# Designing a minibinder against a HicB-like antitoxin domain

The surface this binder covers has two parts: a stretch of β-strand carrying serines and a phenylalanine, and a neighboring helical face where hydrophobic side chains lie among many glutamates. It belongs to a protein containing the HicB-like antitoxin domain of a toxin-antitoxin system.

Target sequence: MQQLNIKVEIFKEDDIYVALCPSLNVSSFGETIEEAKKSLVEALEIFIEECSEMGTLDQVLEESGFTRDNQTWKPRETVIEERVALAI

The starting design, an 82-residue minibinder: MYLDDLPEEVQEIVRDALADVGYVIDEDVPNRYNVIDLGNGKIPVTIAFRVEGDPEGRVYKAYLMVDLNEKTARVRRLRRIR

Structure prediction before any mutation:
Amino acid sequence: MQQLNIKVEIFKEDDIYVALCPSLNVSSFGETIEEAKKSLVEALEIFIEECSEMGTLDQVLEESGFTRDNQTWKPRETVIEERVALAI
Amino acid sequence: MYLDDLPEEVQEIVRDALADVGYVIDEDVPNRYNVIDLGNGKIPVTIAFRVEGDPEGRVYKAYLMVDLNEKTARVRRLRRIR
């Protein structure tokens, strides 16, 4: 059995929550955080199923920065997160 | 993001696929989609929508795979969320 570990970011946009998997650029939404997360998981399951059916899953995950350790795909590690202000 | 923010071809494919399984979108409900090129013109779409003429205003969420080459979509999952 293989496992895929993902990072999830939750945003609030107007009256809705958005759940995003940044590594794969897959998102979903809901009226609650739990709904948004559940919907994101469903979207990811379908994305993974389709990539598997096409035979491209390993390539897509590698190109998205995942590395495989035994039976687990792990996302790239965040070393630092900063805000940078640019004049525009 | 609303369905109207997608390319017109994708909009028609999504509408047709849902209509084929009995769901005509009421286009006033906000939706969100993912656009990922899986190769060979496949695009996953997730949409939340109300059905036209539903006095209860039920809300559904559908997960579709759009195939731009065949100009079709397959509804992979659909459920009522409200």
């Amino acid at each position: 059995m293989q496992q895929l570990n993902i990072k999830v970011e939750i945003f609030k946009e107007d009256d809705i929550y958005v759940a995003l998997c940044p590594s794969l650029n897959v998102s979903s939404f809901g009226e609650t955080i739990e709904e948004a997360k559940k919907s994101l998981v469903e979207a990811l399951e379908i994305f993974i199923e389709e990539c598997s059916e096409m035979g491209t899953l390993d390539q897509v995950l590698e190109e998205s920065g995942f590395t495989r350790d035994n039976q687990t795909w792990k996302p790239r590690e965040t070393v630092i997160e900063e805000r940078v202000a640019l004049a525009i | 993001m609303y369905l109207d923010d997608l390319p017109e071809e994708v909009q028609e494919i999504v509408r047709d696929a849902l209509a084929d399984v009995g769901y005509v979108i009421d286009e006033d409900v906000p939706n969100r989609y993912n656009v990922i090129d899986l190769g060979n013109g496949k695009i996953p779409v997730t949409i939340a929508f109300r059905v036209e003429g539903d006095p209860e205003g039920r809300v559904y969420k559908a997960y579709l795979m759009v195939d731009l080459n065949e100009k079709t979509a397959r509804v992979r999952r659909l459920r009522r969320i409200r």

All structures and binding effects described here come from computation, and none has been measured.

The binder meets the target with four strands. Its first strand lies against target Val26, Ser27 and Phe47, the middle two cover Phe29 and part of the helix, and the fourth presents a row of arginines to the glutamates. Each mutant is compared with the parent, meaning the best design up to that point, and mutations always refer to the binder.

Mutant 1. A48F is predicted to destabilize the complex. Ala48, on the binder's second strand, rests against the ring of target Phe29. With phenylalanine in its place, no reliable model of the complex emerges. The likely reason is space, since a site that fits a methyl group may have no room for a second ring. The parent keeps alanine.

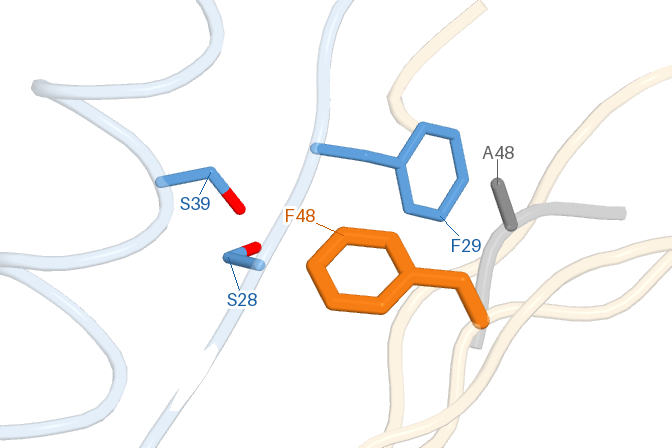
A48F near target Ser28, Phe29 and Ser39, with the old side chain in gray, the new one in orange and target residues in blue. In every panel, a dashed line is a polar contact in that particular model; the text follows the consensus of the predictions, so the two can differ.

Mutant 2. M65Q ranks about level with the parent and is not kept. Methionine on the third strand lies against target Glu50, and glutamine, which is similar in length but polar, does the same. Binder Ile36 loses touch with target Phe47 at no evident cost. Position 65 does not seem to need methionine in particular.

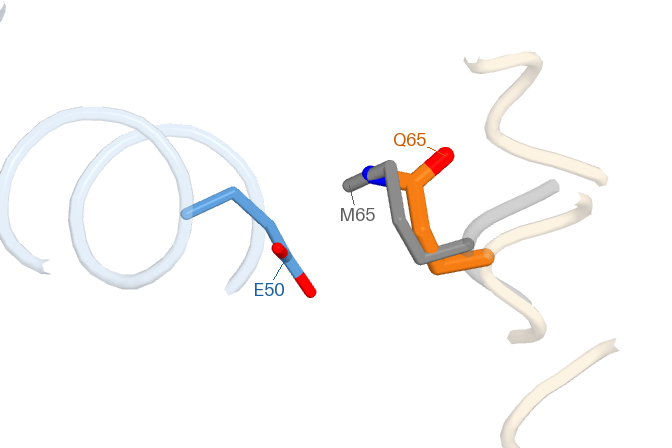
M65Q beside target Glu50.

Mutant 3. For R76H/R79V, the predicted effect is negative. On the parent's fourth strand, Arg76 leans on target Ile46 and forms salt bridges with Glu49, Glu50 and Glu53, while Arg79 pairs with target Glu42 despite the like charge of Lys38 nearby. The mutant cannot be placed on the target with confidence. Removing long, positive side chains from an acidic face is a plausible cause, though this pair does not show which matters more. Both arginines stay.

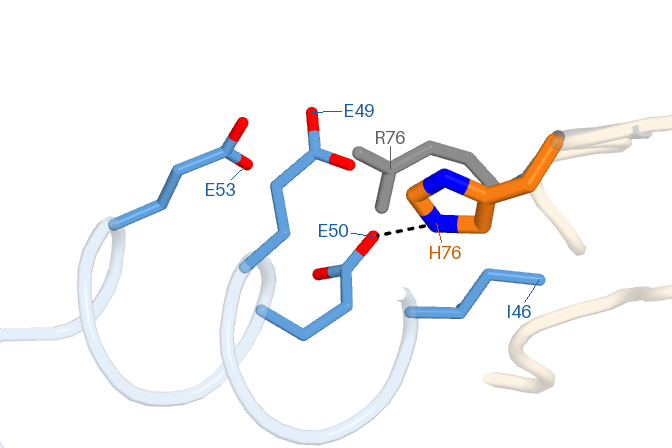
R76H with target Ile46, Glu49, Glu50 and Glu53.

Mutant 4. K61N leaves the ranking essentially unchanged. Lys61, on the third strand, lies against target Phe29 and hydrogen bonds to its backbone and to Ser39. The shorter asparagine still touches Phe29 and bonds to Ser28 and Ser39. Elsewhere, binder Asn34 and Thr46 gain bonds to the target backbone while Tyr63 loses its hydrogen bonds, so the changes may cancel. Lysine remains.

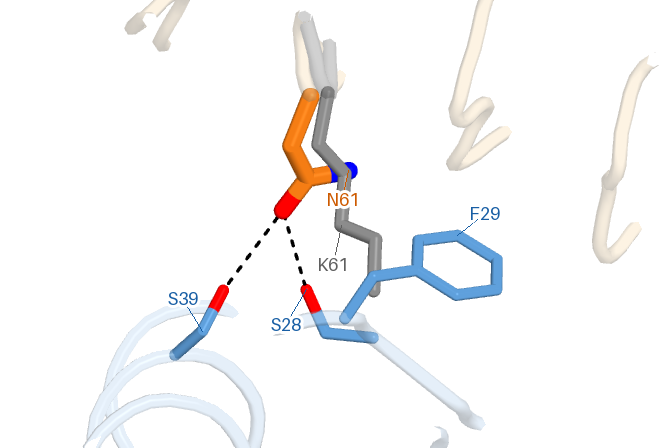
K61N with target Ser28, Phe29 and Ser39, the old binder superimposed on the new pose.

Mutant 5. R77Y brings a predicted loss and is set aside. Arg77, on the fourth strand, forms salt bridges with target Glu42 and Glu45. The tyrosine mutant's placement is too uncertain to read contacts from, but a stiff, neutral ring is probably a poor substitute for a flexible cation among these carboxylates.

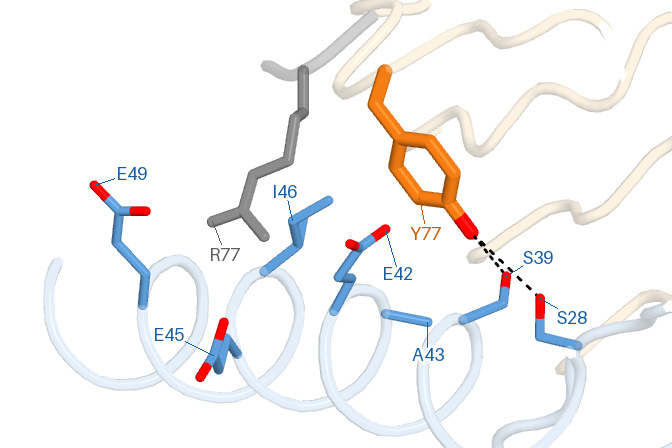
R77Y and the surrounding target residues, including Glu42, Glu45, Ile46 and Glu49.

Mutant 6. T46E/M65V brings a large predicted gain. Thr46, on the binder's second strand, only grazes target Ser28 and Ala43, whereas the longer glutamate hydrogen bonds to Ser28 and lies against both Ser28 and Phe29. Val65 keeps the contact with target Glu50. The first strand adjusts too: Arg32 trades its salt bridge to target Glu13 for contact with Ile16, and Asn34 moves from target Val26 to Phe29. The glutamate's reach is a tempting explanation, but valine also suits β-strands well, and neither mutation is tested alone. This mutant becomes the parent.

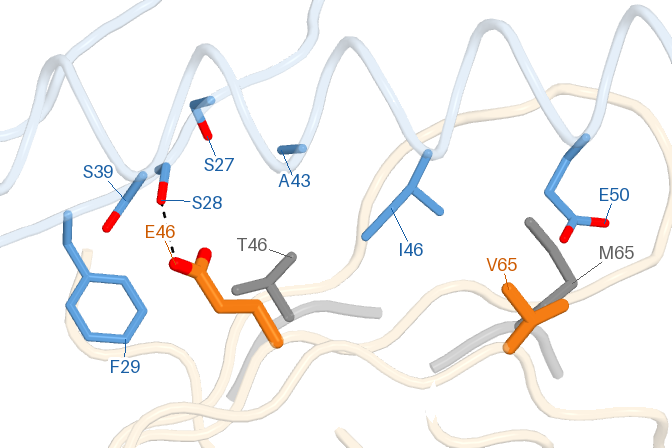
T46E/M65V with nearby target residues, including Ser28, Phe29, Ala43 and Glu50.

Mutant 7. Y2N ranks lower than the new parent. Tyr2, in a loop at the binder's N terminus, just brushes target Glu13 and Ile16. Asparagine makes no lasting contact, and binder Ile36 slips away from target Ala43. Such small changes do not fully explain the result. Tyrosine is retained.

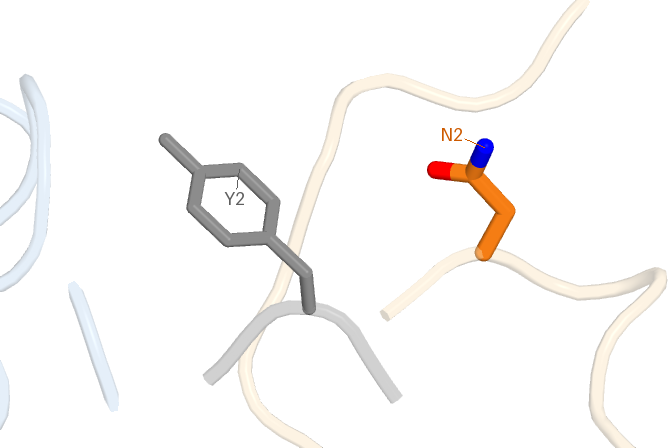
Y2N, with the old binder superimposed on the new pose and no target residue near enough to draw.

Mutant 8. Y63F is predicted to stabilize the complex. Tyr63, on the third strand, sets its ring against target Ser39, Glu42, Ala43 and Ile46, and hydrogen bonds to Ser39 and Glu42. Phenylalanine gives up those bonds but covers the same residues. The ring appears to be the useful part, and the hydroxyl's bonds may not repay the cost of taking it out of water. Phe63 is carried forward.

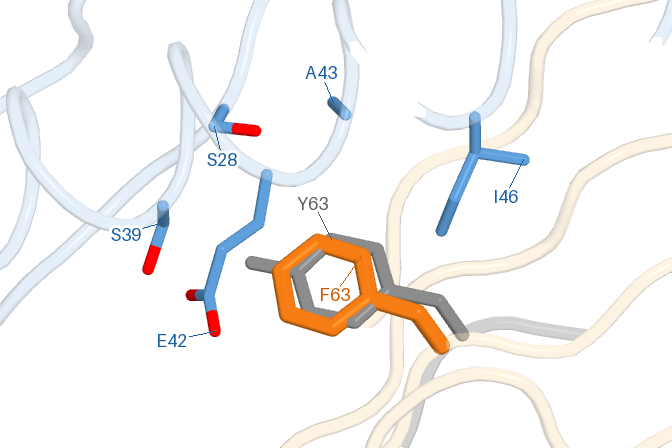
Y63F with target Ser28, Ser39, Glu42, Ala43 and Ile46.

Mutant 9. For Y33V/R82H, the predicted effect is positive. Position 33, on the first strand, hardly reaches target Phe29 as either tyrosine or valine. At the binder's C terminus, histidine stays against target Glu31 and replaces arginine's salt bridge with a hydrogen bond. The contacts offer no clear reason for the improvement, and the two mutations cannot be separated. Both join the parent.

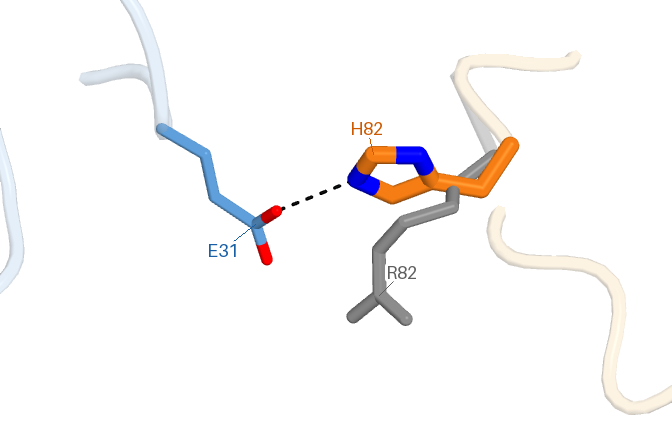
R82H beside target Glu31.

Mutant 10. V24P makes no appreciable difference to the ranking. Neither valine nor proline holds a contact with the target from this binder loop. Proline restricts the backbone, which the loop seems to accept without benefit, so valine stays.

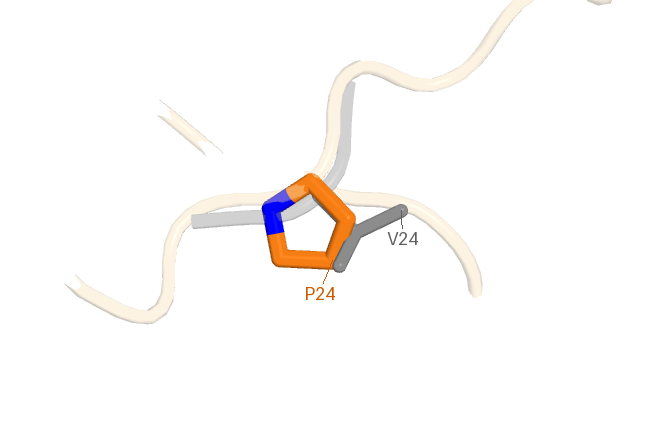
V24P, with no target residue close enough to show.

Mutant 11. P44L ranks higher. Pro44, on the second strand, has no consistent contact with the target, but leucine reaches Ala43 and Ile46 on the target helix. Binder Asn40 also meets target Met54, and Glu46 gains a hydrogen bond to the backbone of target Phe29, although Arg77 loses a salt bridge to target Glu49. Leucine probably helps by covering hydrophobic surface, and removing proline may let the strand take a more regular shape. Leu44 is adopted.

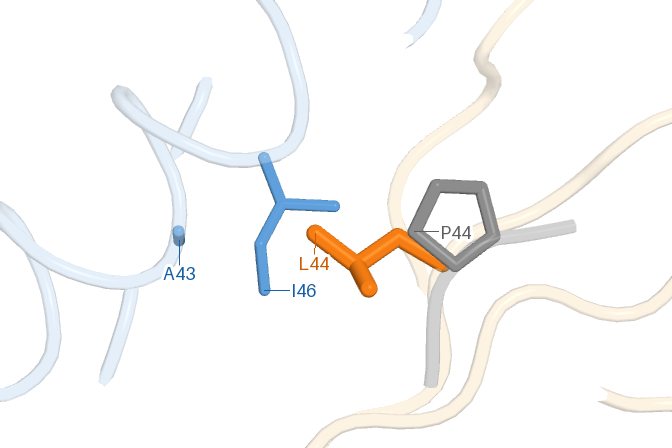
P44L with target Ala43 and Ile46.

Mutant 12. L38N/N40M has a neutral predicted effect. Leu38, on the first strand, rests on target Phe47 and Glu50, while asparagine only skims Phe47 and Met54. In the adjoining loop, methionine touches target Met54 just as Asn40 does. Binder Ile36 loses target Phe47, and Arg77 regains its bridge to target Glu49. Either the packing on Phe47 is dispensable or the other changes make up for it. Neither mutation is kept.

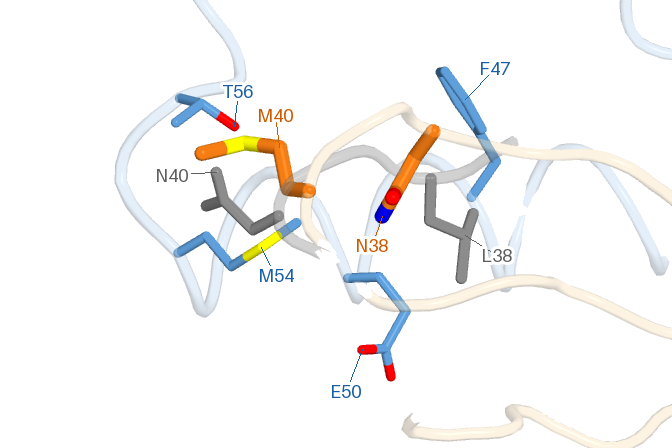
L38N/N40M with target Phe47, Glu50, Met54 and Thr56.

Mutant 13. I36W/R79N produces a large predicted loss. Ile36 lies against target Val26 and Phe47; tryptophan keeps Val26 but leaves Phe47 for Ser27, bonding to its backbone. In this parent, Arg79 forms salt bridges with target Glu35 and Glu42 and a hydrogen bond with Ser39, whereas asparagine scarcely reaches Glu42. Binder Glu46 also loses its bond to the backbone of target Phe29. The vanished polar network and the bulk of tryptophan could each contribute. The parent stands.

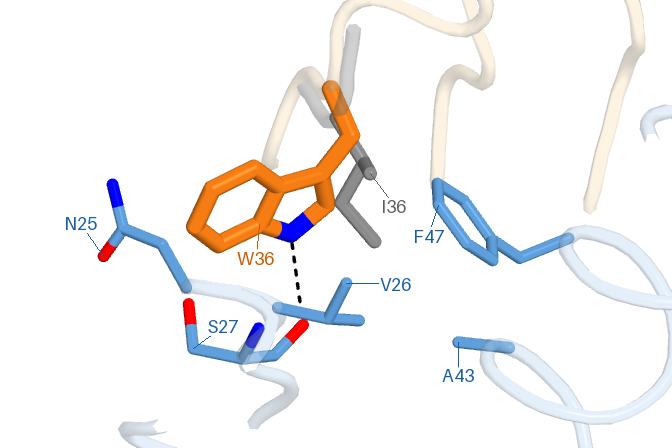
I36W with target Asn25, Val26, Ser27, Ala43 and Phe47.

Mutant 14. I36V/N40I ranks alongside the parent and is not adopted. Valine, one carbon smaller than isoleucine, holds on to target Val26 but no longer reaches Phe47. Ile40 keeps the loop against target Met54, which binder Lys42 now touches as well. A smaller branched side chain seems acceptable at position 36, at least in this pairing.

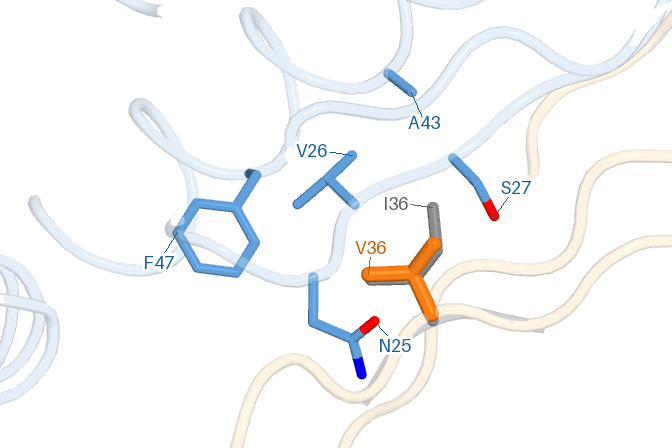
I36V with target Asn25, Val26, Ser27, Ala43 and Phe47.

Mutant 15. K42R yields neither a predicted gain nor a loss. Lys42, on the binder's second strand, pairs with target Glu50. Arginine preserves that bridge, adds another to Glu53 and touches Met54. More contacts need not mean a better design, perhaps because charged groups are already well served by water. The parent keeps lysine.

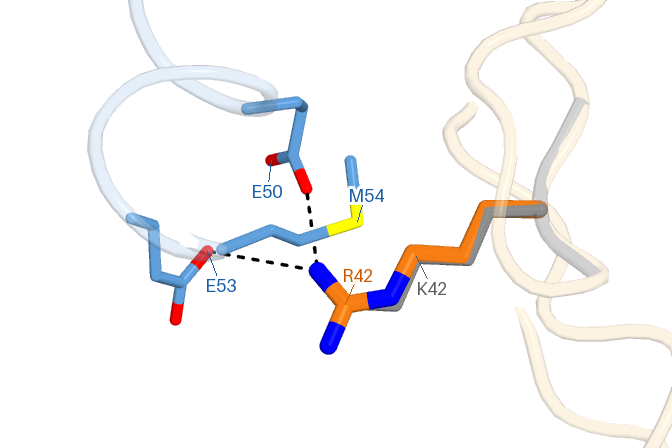
K42R with target Glu50, Glu53 and Met54.

Mutant 16. With N40I/R76E, predicted stability stays about the same. Ile40 again touches target Met54. Glu76 remains against target Ile46, but it puts a negative charge near Glu49 and Glu50, where arginine forms salt bridges. The contacts do not explain why this reversal is tolerated. Since N40I also appears in the neutral mutant 14, the charge at position 76 may matter little, which shifts suspicion in mutant 3 toward the loss of Arg79. The parent is unchanged.

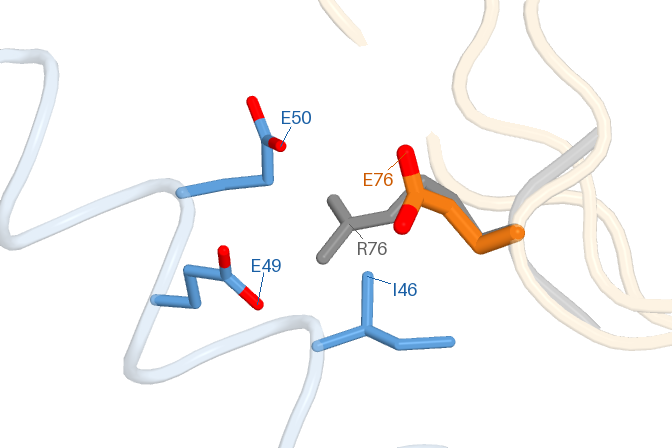
R76E with target Ile46, Glu49 and Glu50.

Mutant 17. R32F comes out roughly even with the parent. Arg32, on the first strand, lies across target Ile16 and Phe29 and pairs with Asp15. Phenylalanine covers the same hydrophobic residues without the salt bridge, and binder Ile36 loses target Phe47. Covering this patch may be the main job of position 32, and either side chain can do it. Arginine stays.

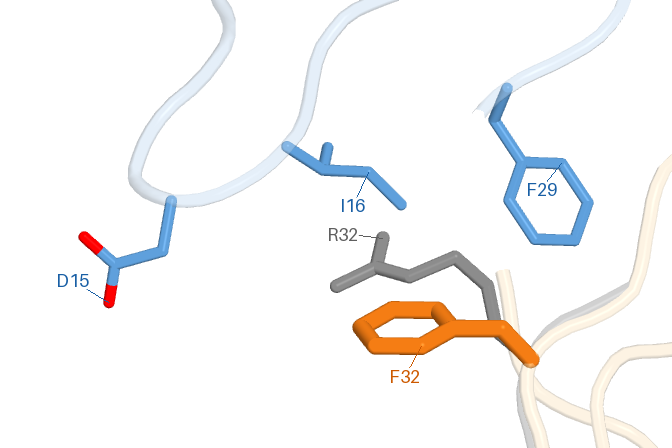
R32F with target Asp15, Ile16 and Phe29.

Mutant 18. R74N is predicted to leave the complex about as stable as before and is not kept. Arg74, on the fourth strand, forms a salt bridge with target Glu50, while asparagine has no persistent partner. Binder Ile36 again parts from target Phe47. The bridge may be redundant, because binder Lys42 and Arg76 also pair with that glutamate.

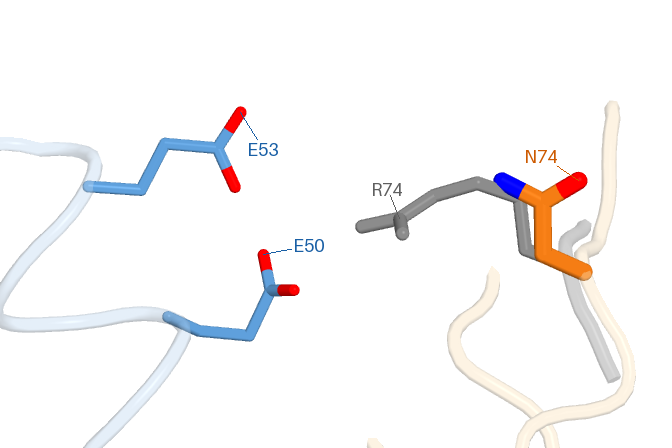
R74N with target Glu50 and Glu53.

Mutant 19. R77K ranks much the same as the parent. Arg77 here pairs with target Glu45 and touches Ile46. Lysine instead lies against target Glu42 and forms a salt bridge there. Set beside the predicted loss with tyrosine in mutant 5, this suggests that position 77 needs a flexible positive side chain more than a particular partner. Arginine is retained.

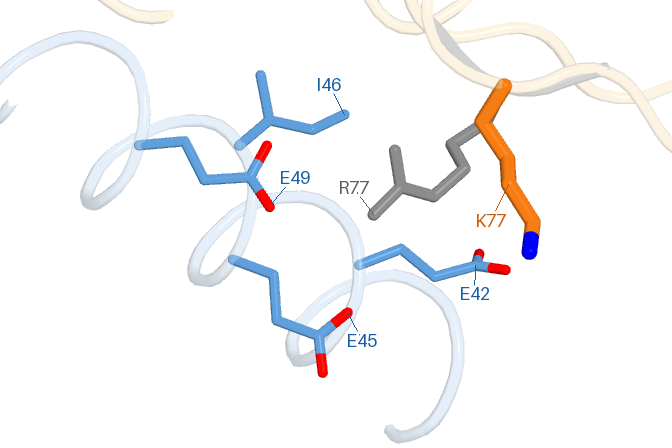
R77K with target Glu42, Glu45, Ile46 and Glu49.

The best design overall is mutant 11, which carries Y33V/P44L/T46E/Y63F/M65V/R82H relative to the start. It ranks far higher than the starting design, and its interface is predicted with confidence.

Final sequence: MYLDDLPEEVQEIVRDALADVGYVIDEDVPNRVNVIDLGNGKILVEIAFRVEGDPEGRVYKAFLVVDLNEKTARVRRLRRIH

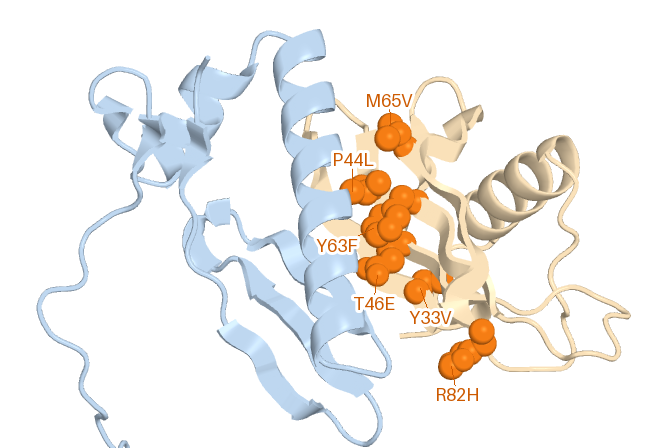
The whole final complex, with the target in pale blue, the binder in pale orange and side chains that differ from the start as orange spheres.

Along the target's strand, from Ser27 to Phe29, the predictions favor polar side chains that hydrogen bond while packing closely. Binder Asn34, Glu46 and Lys61 fill that role, with asparagine an even trade at 61. Glu46 arrives together with Val65 in the largest predicted gain. Around target Phe29, binder position 48 does better as alanine than as phenylalanine, while position 32 accepts arginine or an aromatic ring.

On the helix, the predictions favor hydrophobic cover for target Ala43 and Ile46, supplied by binder Leu44 and Phe63, each supported by a single mutation. Next to them, a modest branched side chain at binder position 36 suits target Val26. The acidic stretch of target Glu35, Glu42 and Glu45 appears to want long, positive side chains: arginine or lysine at binder position 77, and probably arginine at 79, although that position is never changed alone. Adding or removing salt bridges toward target Glu49, Glu50 and Glu53 seems to count for less.

The predictions argue against a bulky ring at binder position 48, proline at 44, tyrosine at 63 or 77, and asparagine in place of Tyr2. They also disfavor both pairs that remove Arg79, strongly so for the one that puts tryptophan at 36.